User: A helix-borne leucine, with arginines a turn away, marks the site on this target, the DUF448 domain-containing protein of Arsenicicoccus cauae. The binder is a nanobody, numbered sequentially.

Target: MGQSGPATTASSSAPGPSRTCVGCRGVGDRAALLRVVAEPDERGSLHVVPDPRRRRAGRGAWLHPDPACLDLAVRRKAFGRALRAEVTTDVAALRAWVESEHDRS

Starting binder: QVQLVESGGGLVQAGGSLRLSCAASGSFPRPVYMGWYRQAPGKQRELVAVISGDGIIAYADSVEGRSTISSDNAKNTVYLQLSSLKPEDTAVYYCNARIYDPSNPGTTYSYWGQGTQVTVSS

Computed backbone of the complex, before any changes:
């Protein structure tokens, strides 16, 4: 049996709802995952945007906020499937958010 | 307890090649992914390459076509082959893994190595 328990943050003592990360396909506490949604730009093209406050309308998908999970999700084309939307491959806004959050950790 | 140990860094001339290795020590469940980041002086740490447990691979644009990530069949070691190296590739390269907590399947942990220096001279 593999044992984990590094100095890094473990989950809370009380279980919360779980979600599957669309990048790595690992299950994580919803509290630790970033919600993302599809939103149109000025020209009507749908982009995947971060929803860290979980207030944006529509179907959401969940992502560990790290660049590895983002790039795996892009490679799997997972956002379109999870959001049931034809989204562009341009994830620049999401990447900027994820990289900013990852750098602080 | 998990430790990630990088090796294979060093000084290499531009146009050269280098193979980085990352060995995971200790007993742990199969990783969700393993990969490599790098950090040049004064810059943010950036993803270089990642391989998921089910074999999906992603590369940063800056190294695509010049790098290959692979894993040992036992899944305890990941390799990064870098070729056509440029001075801009000079950085500390960090191994990274995301691993399931077997006691709490809703949890994964991110583990980091201490890094290995790659220096590319012209």
């Amino acid at each position: 049996m593999g044992q984990s328990g590094p100095a890094t943050t473990a989950s809370s003592s009380a279980p919360g709802p779980s979600r599957t990360c669309v990048g790595c396909r690992g299950v994580g506490d919803r509290a630790a995952l970033l919600r993302v949604v599809a939103e149109p730009d000025e020209r009507g093209s749908l982009h995947v945007v971060p929803d860290p406050r979980r207030r944006r309308a529509g179907r959401g998908a969940w992502l560990h906020p790290d660049p590895a999970c983002l790039d795996l999700a892009v490679r799997r084309k997972a956002f379109g499937r999870a959001l049931r939307a034809e989204v562009t491959t341009d994830v620049a806004a999401l990447r900027a958010w994820v990289e900013s959050e990852h750098d602080r950790s | 307890q998990v430790q990630l140990v990088e090796s294979g860094g060093g000084l290499v001339q531009a146009g050269g090649s280098l193979r980085l290795s990352c060995a995971a020590s200790g007993s742990f469940p199969r990783p969700v992914y393993m990969g490599w980041y790098r950090q040049a002086p004064g810059k943010q740490r950036e993803l270089v390459a990642v391989i998921s447990g089910d074999g999906i691979i992603a590369y940063a644009d800056s190294v695509e076509g010049r790098s290959t990530i692979s894993s040992d069949n036992a899944k305890n070691t990941v390799y990064l082959q870098l070729s056509s190296l440029k001075p801009e590739d000079t950085a500390v390269y960090y191994c990274n893994a995301r691993i399931y907590d077997p006691s709490n399947p809703g949890t994964t942990y991110s583990y980091w190595g201490q890094g290995t220096q790659v220096t590319v001279s012209s």

What do the comparisons rest on?

Model: All structures and effects come from computer prediction, with no experimental confirmation. Each variant is compared with the reference, the best design so far.

User: Binder I56 lies against target L72 and R76, R98 contacts target H64 and pairs with D66, and T107 grazes target V27. Is weaker binding predicted for I56->G + R98->H + T107->W?

Model: Yes, predicted binding is much weaker. The binder docks differently: G56 has no steady partner, H98 meets target P40, G44 and L46, and W107 meets R84 and A85. Losing both a hydrophobic contact and a charge pair may undo the original pose.

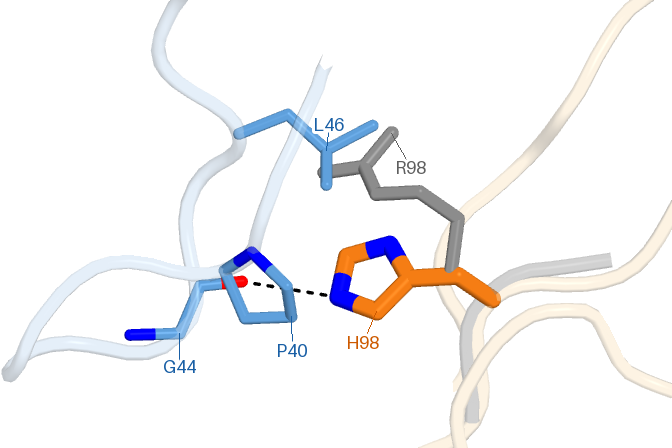
R98->H near target P40, G44 and L46, with the old binder overlaid on the new pose (old side chain gray, new orange, target blue). Dashes in these pictures mark polar contacts in a single prediction; the text counts only contacts that most of the models share.

User: What happens to predicted affinity with P29->L + D54->S + I56->A? Binder P29 has no steady contact, while D54 forms a salt bridge with target R76.

Model: Predicted affinity falls sharply. The pose shifts, S54 loses R76, A56 only brushes L72, and binder S52 leaves both. The shorter side chains probably hold this helix poorly.

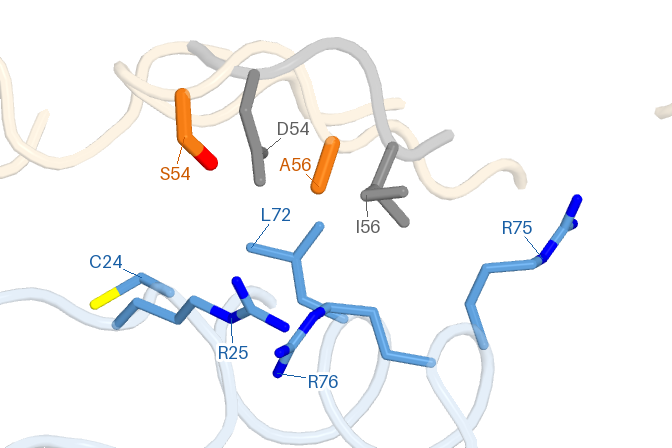
I56->A and D54->S near target L72, R75 and R76.

User: Binder S52 touches target L72 and hydrogen-bonds to R76, and P105 skims V27. Does S52->N + R98->A + P105->M weaken or strengthen the modelled association?

Model: It weakens the predicted association greatly, and no reliable pose emerges. Alanine cannot replace arginine's contacts, though the other mutations may contribute.

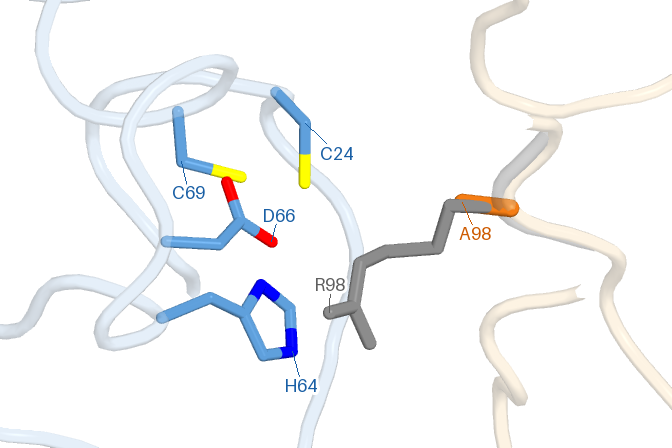
R98->A near target H64 and D66, overlaid on the reference pose.

User: Binder Y33 rests on target C24, A68, C69 and L72 and hydrogen-bonds to D66. Is Y33->Q + R98->S expected to bind less well?

Model: Yes, far weaker binding is predicted, with placement uncertain. Glutamine likely covers that nonpolar patch poorly, and both bonds to D66 are at risk.

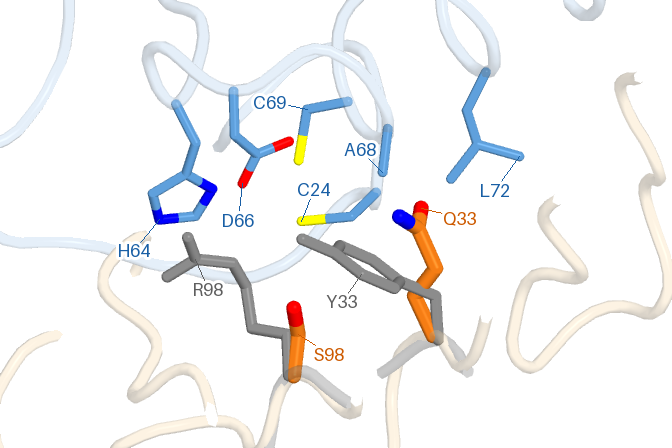
Y33->Q and R98->S near target C24, D66 and L72, overlaid on the reference pose.

User: Binder S103 has no steady partner, and G106 grazes target S18 and V27 through D29. How does computed affinity respond to S52->L + S103->N + G106->L?

Model: Computed affinity drops steeply. L106 settles on target S18, G28 and D29, but the pose shifts, L52 moves to R25, and binder Y33 loses D66, A68 and C69. The added bulk may displace the binder.

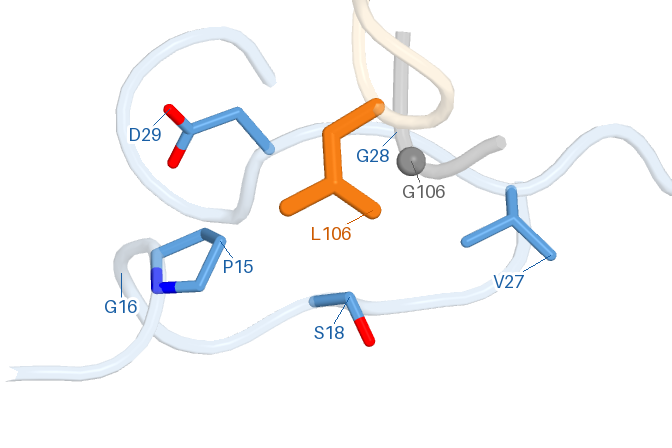
G106->L near target S18, G28 and D29.

User: Binder Y100 lies on target G26, and T108 brushes V27 and H64. Does P29->G + Y100->Q + T108->S weaken or strengthen the modelled association?

Model: It strengthens the predicted association and becomes the reference. G29 and Q100 have no steady partners, S108 keeps the light contacts, and binder Q44 loses target D103. These contacts do not explain the gain.

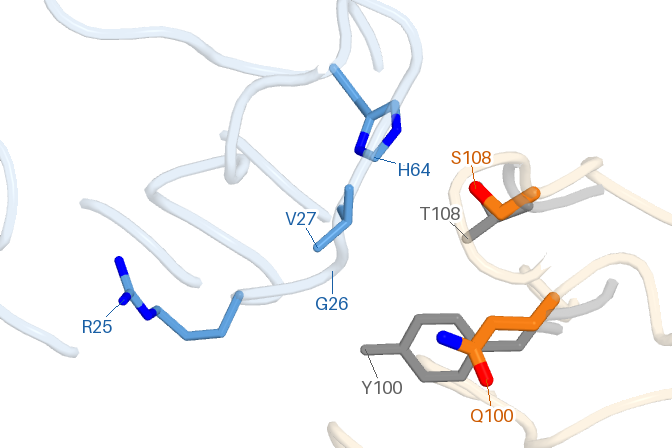
T108->S and Y100->Q near target G26, V27 and H64.

User: Binder V32 touches target C24, and V50 sits on A68 and L72. Is V32->Y + V50->E + T107->V predicted to bind less well?

Model: Yes, much weaker binding is expected, without a dependable pose. Glutamate brings charge to a nonpolar patch, and tyrosine may crowd C24.

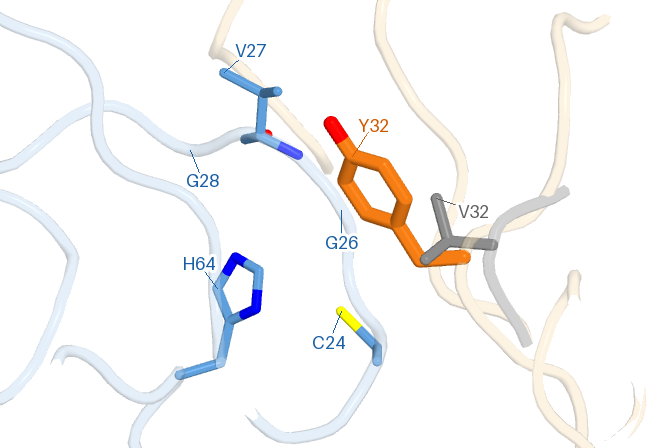
V32->Y near target C24 and G26, overlaid on the reference pose.

User: Binder D54 and R98 pair with target R76 and D66, respectively. What does D54->L + R98->K + T107->S do to computed affinity?

Model: Predicted affinity falls a long way, and the docking is unresolved. Leucine cannot form a salt bridge, and lysine keeps arginine's charge without its flat hydrogen-bonding group. Either could matter.

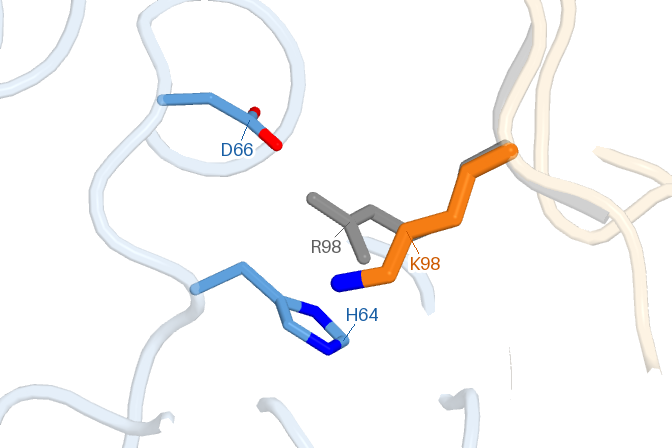
R98->K near target H64 and D66, overlaid on the reference pose.

User: Binder I56 now also touches target R75, which hydrogen-bonds to binder I57's backbone. Is the predicted association weaker or stronger with D54->Y + I56->L + I57->F?

Model: Far weaker, as modelled. The pose shifts: Y54 meets target R25 and G26, L56 meets C24, R25 and R76, and F57 only skims L72 and R76. The new contacts apparently cannot replace the salt bridge and the hold on L72.

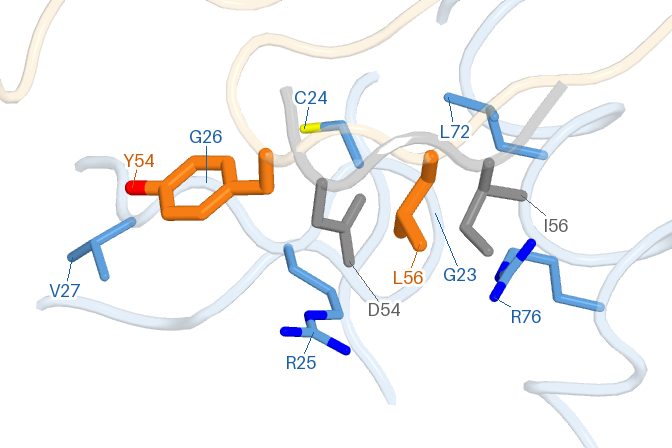
I56->L and D54->Y near target C24, R25, G26 and R76.

User: Binder V50 and S52 both touch target L72, while S108 grazes V27 and H64. Is V50->I + S52->L + S108->I expected to bind less well?

Model: Yes, far weaker binding is predicted, and no pose is trustworthy. There may be little spare room around L72.

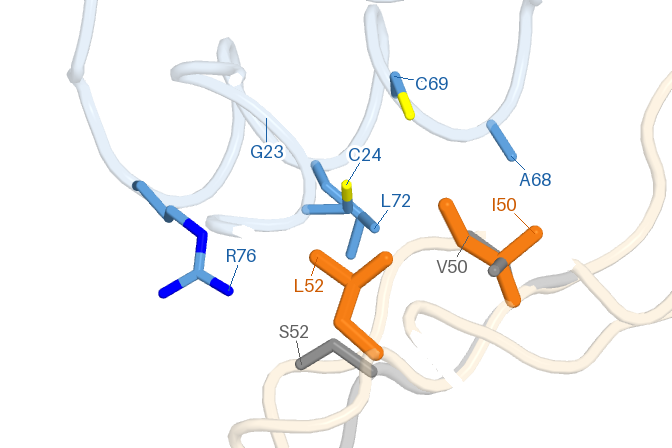
S52->L and V50->I near target A68 and L72, overlaid on the reference pose.

User: Binder Y33 still covers its patch and bonds to target D66, N104 has no steady partner, and P105 skims V27. What happens to modelled affinity with Y33->F + N104->S + P105->S?

Model: Predicted affinity rises, making this the reference. F33 keeps target C24, A68, C69 and L72. D66 loses its bonds to binder positions 33 and 98 but gains one to Y37, while binder V32 gains target G26 and Q44 regains D103. The ring seems sufficient without its hydroxyl, although the serines may share the credit.

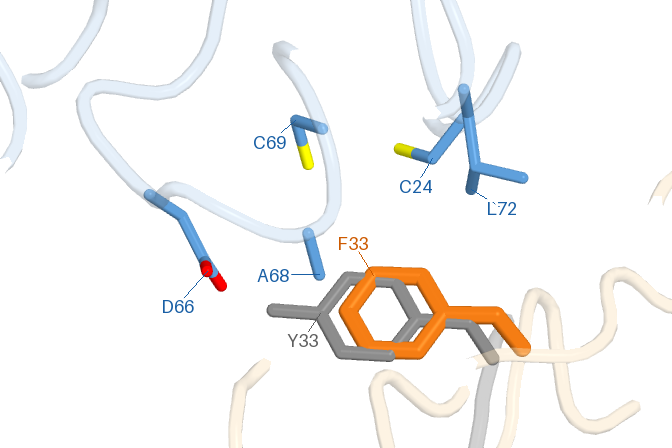
Y33->F near target C24, D66, A68, C69 and L72.

User: Binder A58 rests on target D71, with V50 and S52 on L72. Does V50->D + S52->V + A58->N weaken or strengthen the predicted association?

Model: It weakens the modelled association greatly. The binder shifts, D50 and V52 scarcely reach L72, N58 meets target R75, and binder Y37 trades D66 for D71. Burying aspartate against a nonpolar surface is a likely cost.

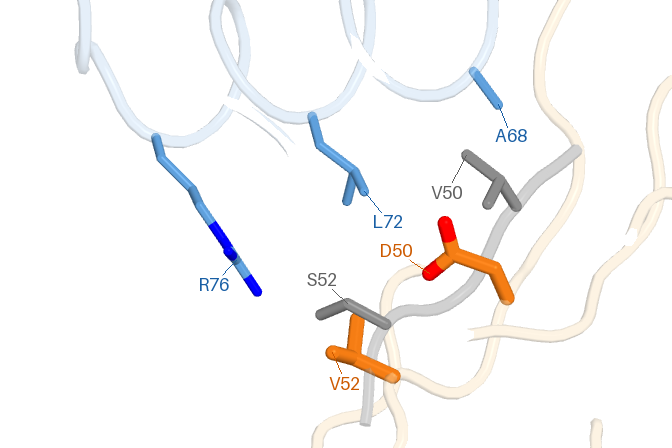
V50->D and S52->V near target A68, L72 and R76.

User: Binder V32 now touches target C24 and G26, and S52 touches L72. Is weaker binding expected from V32->F + S52->T?

Model: Yes, predicted binding is much weaker. Both keep their partners and binder R98 regains target D66, but F33 loses C69 and Y37 loses P67 and H102. Extra bulk may disturb neighbouring packing, though the contacts explain so large a drop poorly.

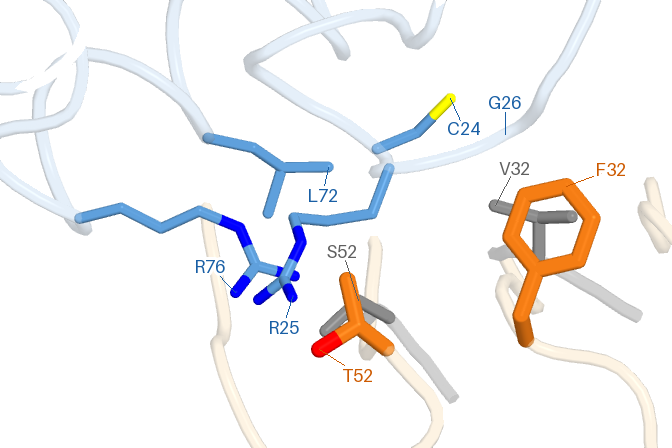
V32->F and S52->T near target C24, G26 and L72.

User: Binder F33 and S52 share target L72. How does computed affinity change with F33->L + S52->K?

Model: Predicted affinity plunges, leaving no credible pose. Leucine lacks the ring's broad face, and lysine may be crowded or repelled near target R76.

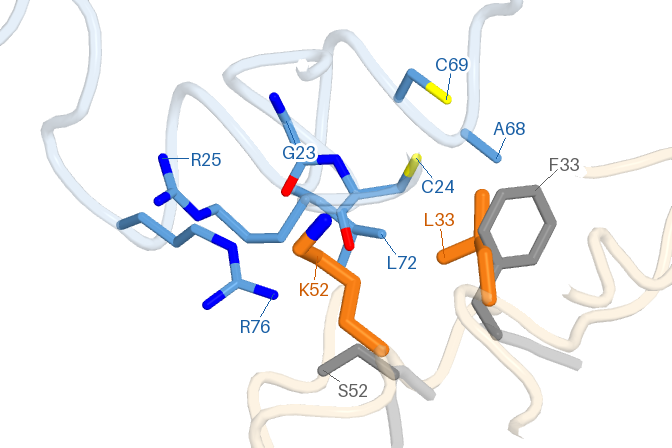
F33->L and S52->K near target C24, L72 and R76, overlaid on the reference pose.

User: Binder S52 touches target L72, D54 pairs with R76, and S105 brushes V27. Does S52->V + D54->N + S105->Y weaken or strengthen the predicted association?

Model: It weakens the computed association severely. In a shifted pose, V52 only grazes C24 and L72, while N54 and Y105 lack steady partners. Since asparagine is about aspartate's size, the missing charge is a plausible cause.

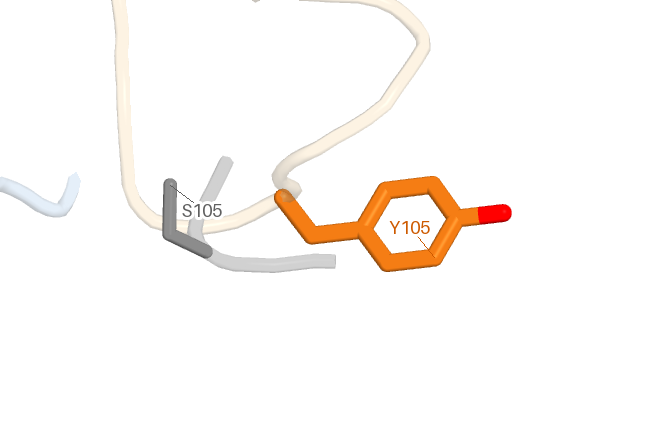
S105->Y, with the old binder overlaid on the new pose and no target residue close enough to draw.

User: Neither P31 nor D101 of the binder steadily touches the target. Is P31->M + D101->P expected to bind less well?

Model: No, better binding is predicted, and it becomes the reference. Neither new residue makes steady contact, so any benefit is presumably indirect, perhaps through loop shape.

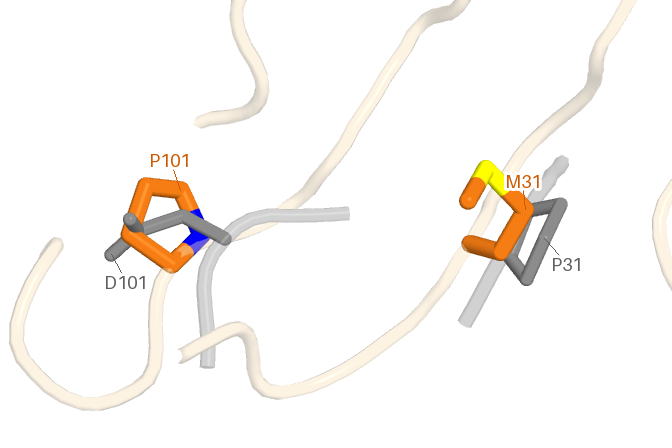
P31->M and D101->P, with no target residue close enough to draw.

User: Which design is best overall?

Model: That one, with a confidently modelled interface and far better predicted binding than the start. It carries P29->G + P31->M + Y33->F + Y100->Q + D101->P + N104->S + P105->S + T108->S.

Final binder: QVQLVESGGGLVQAGGSLRLSCAASGSFGRMVFMGWYRQAPGKQRELVAVISGDGIIAYADSVEGRSTISSDNAKNTVYLQLSSLKPEDTAVYYCNARIQPPSSSGTSYSYWGQGTQVTVSS

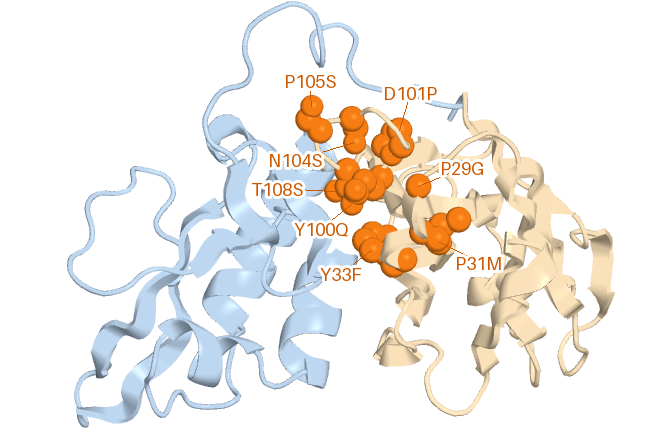
The final complex, with the target pale blue, the binder pale orange and side chains differing from the start as orange spheres.

User: What does this target want from a binder?

Model: The predictions favor a close nonpolar fit over target C24, A68 and L72: an aromatic ring at binder position 33, valines at 32 and 50, isoleucine at 56 and a small serine at 52. Around it, they favor binder D54 pairing with target R76, and R98 against H64. Binder Y37, Q44, L47 and W112, never varied, add framework contacts, while I57 and A58 meet target R75 and D71, and S108 bonds to the backbone of V27.

They disfavor extra bulk at binder positions 32 and 52, acids at 50, and replacing D54, I56 or R98. The gains come mostly with mutations at peripheral CDR1 and CDR3 positions. Because mutations always come in groups, each single-position preference remains an inference.